Substitutions in a minibinder against a thioesterase domain-containing protein

Target, a thioesterase domain-containing protein (possibly a single domain of it): MSPRARPDPVQVVKQRRDAALTALVDGVPYIRFLGIQFDRRGDELTAIMPFDEKLIGNPILPALHGGATAAFLEVTAIIGLSWNLLWSEIESGAFDAEALAGGQMPRLPRTVDFTVDYLRSGLPRDAYARARVTRAGRRYGSVHVEAWQDNRDRPFAQAQGHFVMPRKDG

Starting minibinder, 82 residues: NKGGIDEQLFQVMVHIMWMIRNGQPEAVYAALADGRAQLNRILASLGDDPEDQEYKLDVNEVLEFLDEQEAAYREEQARKAQ

The site was a stretch of strands and loops rich in arginine. Binder helix 1 lay across the target's hydrophobic Val112 and Val164, with salt bridges to Arg110, Asp113 and Arg139. Binder helix 3 presented acidic side chains to the target's Arg135, Arg138 and Arg139, and also met Tyr140, His162 and Arg167. All structures and outcomes here were computed, and none was tested experimentally.

1. D6E/E7W changed two binder acids: Asp6, paired with target Arg139, and Glu7, paired with target Arg110. Predicted affinity decreased relative to the starting design. Glu6 reached both Arg139 and Arg167 on the target, but Trp7 found no stable partner. The missing salt bridge may have outweighed the added one.

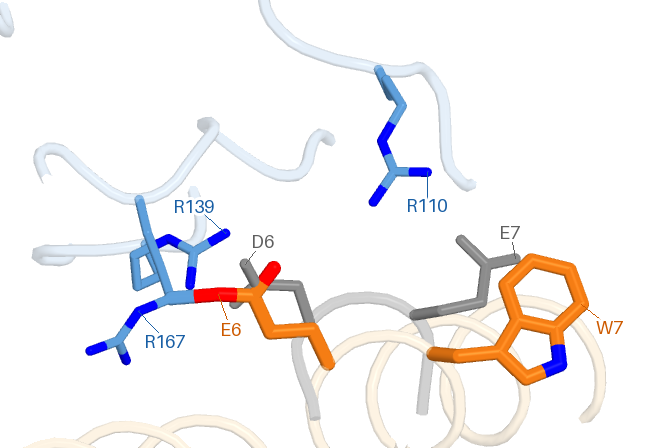
D6E/E7W near target Arg110, Arg139 and Arg167, with old side chains gray, new ones orange and target residues blue. Throughout, dashed lines are the polar contacts of just the one model drawn; the text follows the consensus of the predictions, so the two can differ.

2. R21L/E54D replaced Arg21, which formed a salt bridge with target Asp113, and Glu54, which held target Arg138. The result was a predicted loss. Leu21 made no lasting contact, while Asp54 kept its partner but sat near target Asp169. Both the lost charge pair and the new repulsion could have contributed.

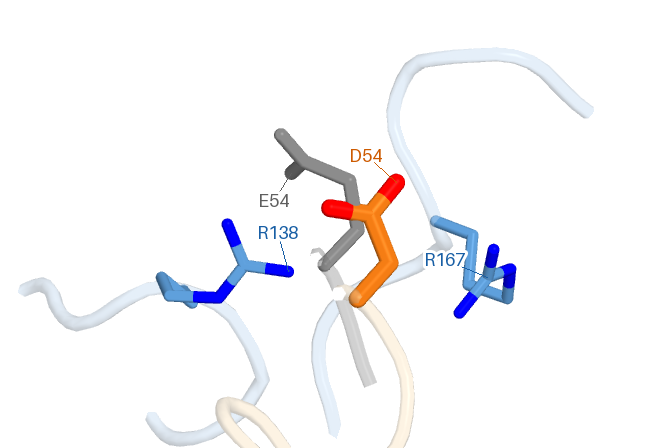
E54D with target Arg138 and Arg167.

3. In L9V/R21F, the outgoing Leu9 had only grazed target Arg139, and Arg21 had paired with target Asp113. This variant was computed to be unfavorable. Val9 was out of contact, and Phe21 rested against Asp113. An aromatic ring cannot balance a carboxylate's charge, which probably made it a poor replacement.

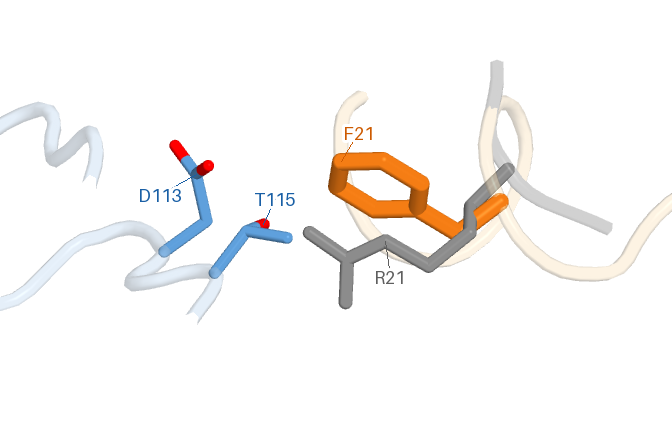
R21F with target Asp113 and Thr115.

4. D58T/Q69F altered Asp58, which bridged target Arg138 and Arg139, and Gln69, which brushed target His162. A large predicted loss followed. The binder could not be placed reliably, so its new contacts are unknown. Removing an acid shared by two arginines is a plausible cause, though Phe69 may also have mattered.

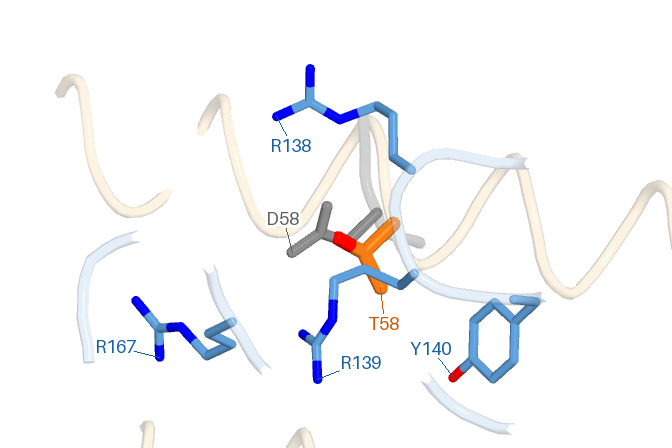
D58T with target Arg138, Arg139, Tyr140 and Arg167.

5. F10Q/Y55D exchanged two aromatics: Phe10 had covered target Arg110, Val112 and Val164, and Tyr55 had packed and hydrogen-bonded with target Arg167. Predicted affinity fell. Gln10 hydrogen-bonded to Arg110 and still met Val164 but left Val112, while Asp55 hardly reached Arg167. Binder Glu7 lost its salt bridge too. Poorer coverage of the hydrophobic patch likely played a part.

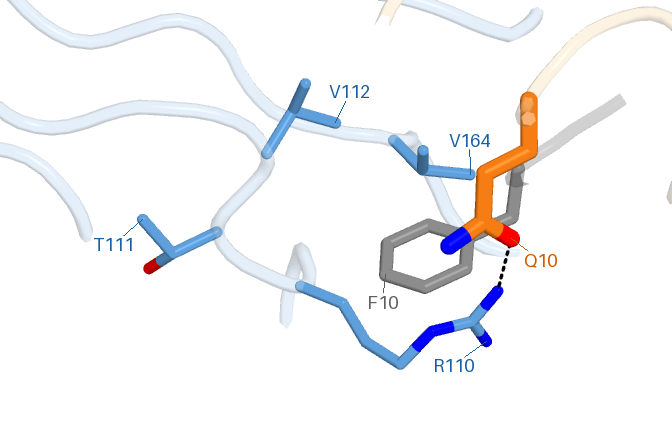
F10Q with target Arg110, Thr111, Val112 and Val164.

6. F10Y/E51S added a hydroxyl to the ring on that same patch and replaced Glu51, which had no regular target contact. Predicted affinity was essentially unchanged, and the starting design was retained. Tyr10 preserved the packing and hydrogen-bonded to the backbone of target Thr111, suggesting that either ring fits. Binder Tyr55 lost its hydrogen bond to target Arg167, so that bond may be dispensable.

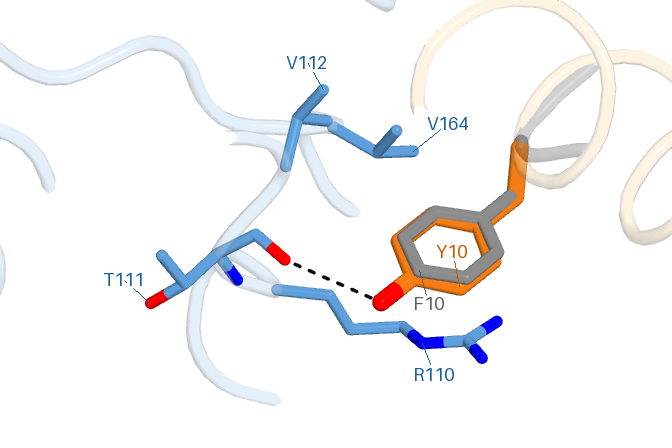
F10Y with target Arg110, Thr111, Val112 and Val164.

7. D58Q/E61D neutralized Asp58, the partner of target Arg138 and Arg139, and shortened Glu61, which paired with target Arg135 and hydrogen-bonded to the loop backbone at Arg138 and Arg139. The combination gave a predicted loss. No trustworthy binding geometry emerged. As in variant 4, losing the charge at binder position 58 is a reasonable suspect.

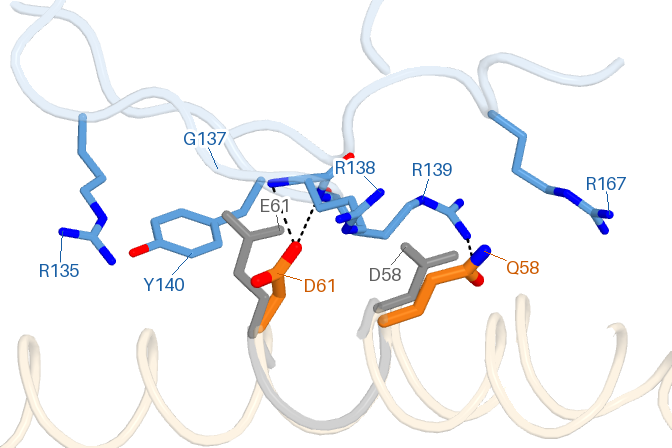
D58Q/E61D with target Arg135, Arg138, Arg139 and Arg167.

8. D6Q/M13F replaced Asp6, paired with target Arg139, and Met13, which lay on target Val112 and Val164. The variant was computed to be unfavorable. Gln6 made only glancing contacts, and Phe13 met target Val112, Tyr140 and His162. Binder Glu7 and Phe10 both lost target Arg110, so the bulky ring may have shifted helix 1, compounding the loss of an acid.

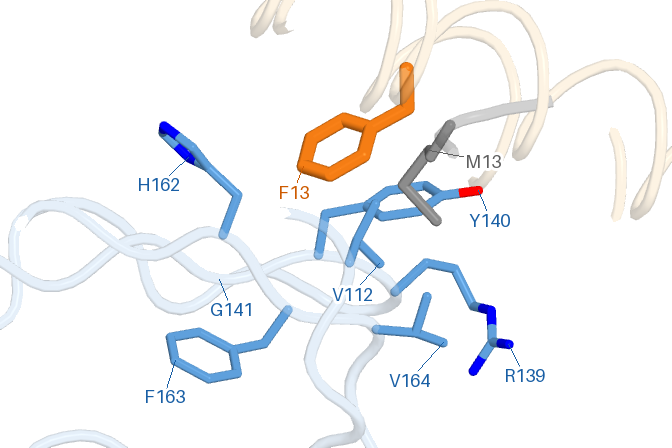
M13F with target Val112, Tyr140, His162 and Val164.

9. M17R/R21K changed Met17, which lay against target Val112, Asp113 and His162, and Arg21, the salt-bridge partner of Asp113. Predicted affinity increased, making this the best design so far and the parent of the next variant. Arg17 kept the methionine's packing and added a salt bridge to Asp113, while Lys21 maintained the existing one. Arginine's long chain probably filled the same space while bringing a second positive charge to the acid.

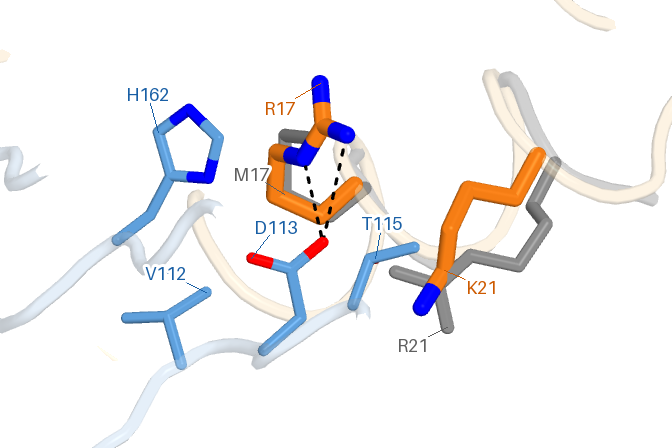
M17R/R21K with target Val112, Asp113, Thr115 and His162.

10. R17M/K21G replaced both binder residues now paired with target Asp113. This was a predicted loss against the best design so far. Met17 touched target Val112 and Asp113, and Gly21 had no stable contact. With neither salt bridge left, the result supports the inference that Asp113 prefers a positive partner.

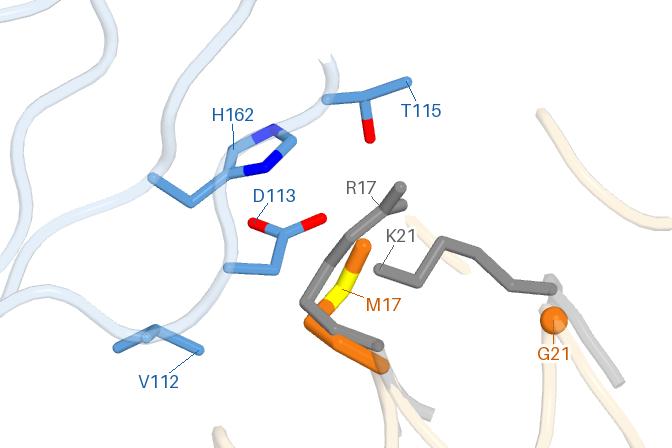
R17M/K21G with target Val112, Asp113, Thr115 and His162.

11. L9A/F65R altered Leu9, at the fringe of target Arg139, and Phe65, which leaned on target Tyr140. Predicted affinity decreased sharply. Ala9 made no steady contact, and Arg65 still met Tyr140 but put its charge beside target Arg135. Binder Phe10 and Met13 also came away from target Val112. Repulsion may have disturbed the seating of both helices, although the effect of Ala9 cannot be separated.

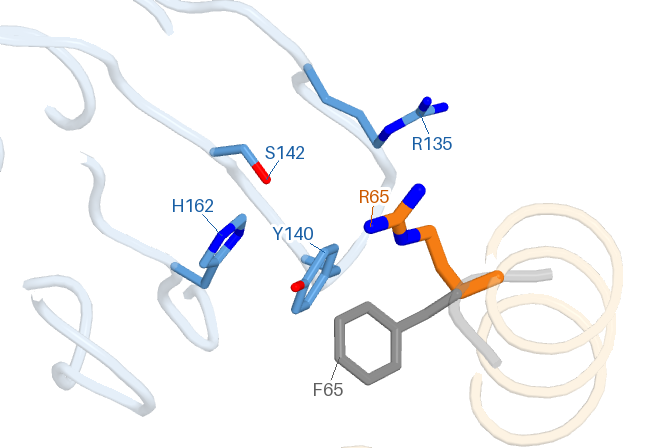
F65R with target Arg135, Tyr140, Ser142 and His162.

12. E7A/F10W replaced Glu7, paired with target Arg110, and Phe10, spanning target Arg110, Val112 and Val164. The outcome was a predicted loss. Ala7 lacked a partner, and Trp10, despite its size, no longer packed against Val112. Either the missing salt bridge or a poorer ring fit could account for it.

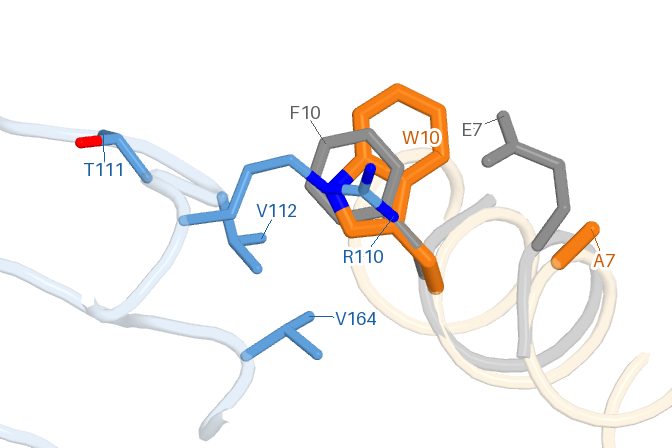
E7A/F10W with target Arg110, Thr111, Val112 and Val164.

13. D6P/E64Y changed Asp6, which paired with target Arg139 and touched Arg167, and Glu64, which paired with target Arg135. Together they were computed to be unfavorable. Pro6 only skimmed the two arginines, while Tyr64 packed and hydrogen-bonded with Arg135. Those neutral contacts apparently did not make up for the salt bridges.

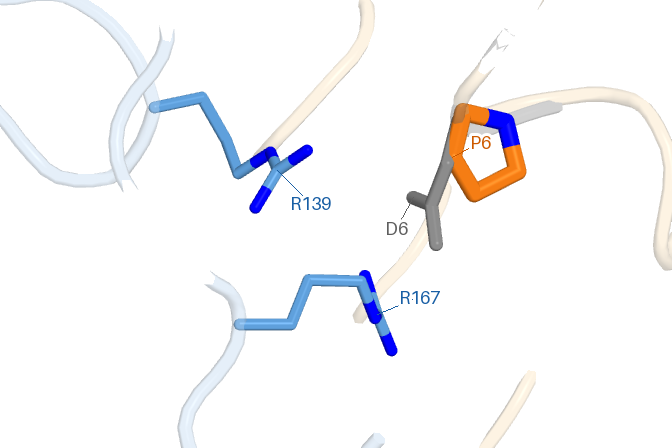
D6P with target Arg139 and Arg167.

14. E7K/E61K reversed the charges of Glu7, the partner of target Arg110, and Glu61, which hydrogen-bonded to the backbone of target Arg138 and Arg139. The predicted loss was large. The complex had no dependable arrangement from which to read contacts, but lysines facing this arginine-rich surface would be expected to repel it.

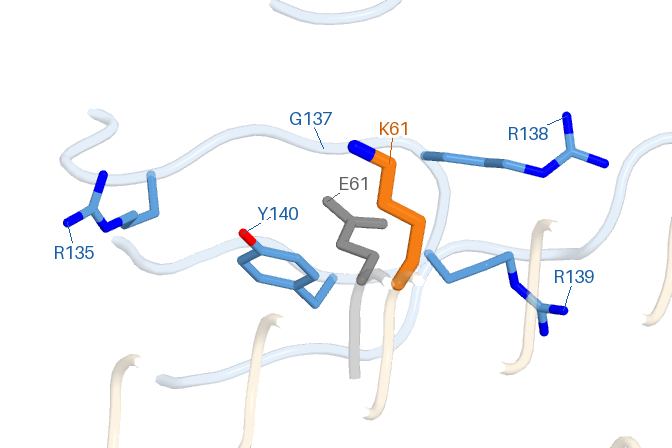
E61K with target Arg135, Gly137, Arg138, Arg139 and Tyr140.

15. M13V/E61D shortened Met13, then touching target Val112, Tyr140 and Val164, and Glu61, which lay on target Gly137, Arg138 and Tyr140 while holding the loop backbone. The result was a predicted gain, and both substitutions were kept. Val13 still met Val112 and Tyr140. Asp61 retained the loop hydrogen bonds, added one to the Tyr140 backbone, and engaged target Arg135 through a salt bridge and a backbone hydrogen bond. Binder Phe10 and Val62 gained contacts with Tyr140, although others went, including Glu7's salt bridge. Shorter side chains may have let the helices settle closer. Neither substitution can take sole credit, and E61D had accompanied a predicted loss in variant 7, where Asp58 was also replaced.

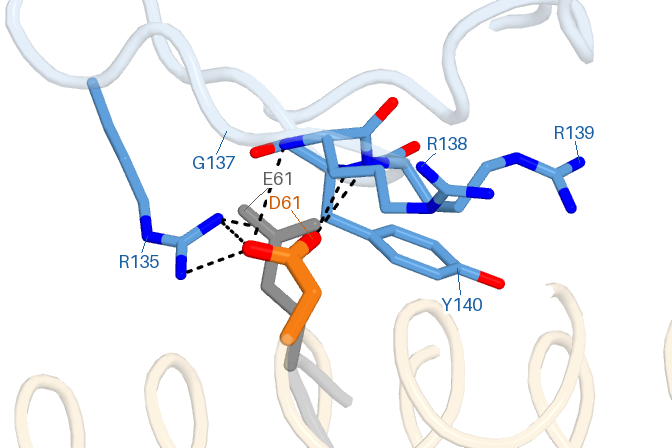
E61D with target Arg135, Gly137, Arg138, Arg139 and Tyr140.

The best design overall carried M13V/M17R/R21K/E61D, with a large predicted gain over the start and a confidently modelled interface.

Final sequence: NKGGIDEQLFQVVVHIRWMIKNGQPEAVYAALADGRAQLNRILASLGDDPEDQEYKLDVNDVLEFLDEQEAAYREEQARKAQ

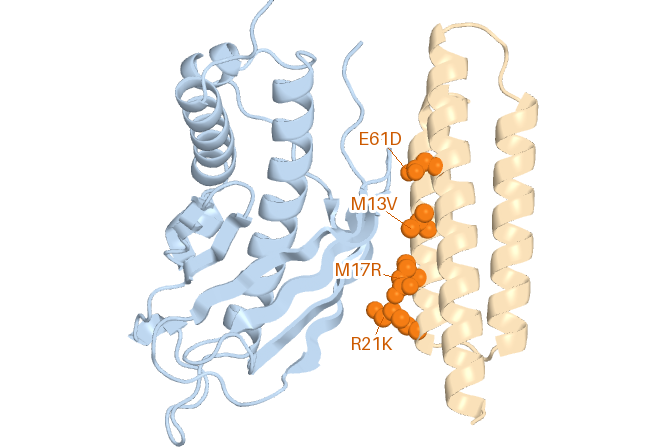
The final complex, with the target pale blue, the binder pale orange and side chains that differ from the start as orange spheres.

Because substitutions came in pairs, the preferences at single positions are inferences. The predictions favor binder acids facing the target's arginines: Asp58 among Arg138, Arg139 and Arg167, and Asp61 against Arg135 and the loop backbone, supported by binder Asp6, Glu54, Glu64 and Glu68. Target Asp113 calls for the opposite charge, supplied by binder Arg17 and Lys21. Over the target's Val112, Val164 and Tyr140, the favored binder residues are Phe or Tyr at position 10 and a compact hydrophobic residue such as Val at 13, with Phe65 packing nearby.

The predictions argue against neutralizing binder Asp6 or Asp58, leaving position 21 uncharged, or introducing Trp at 10 or Phe at 13. The largest predicted losses came in variants that put Thr at 58 or placed positive side chains opposite the target's arginines, at binder positions 7, 61 and 65.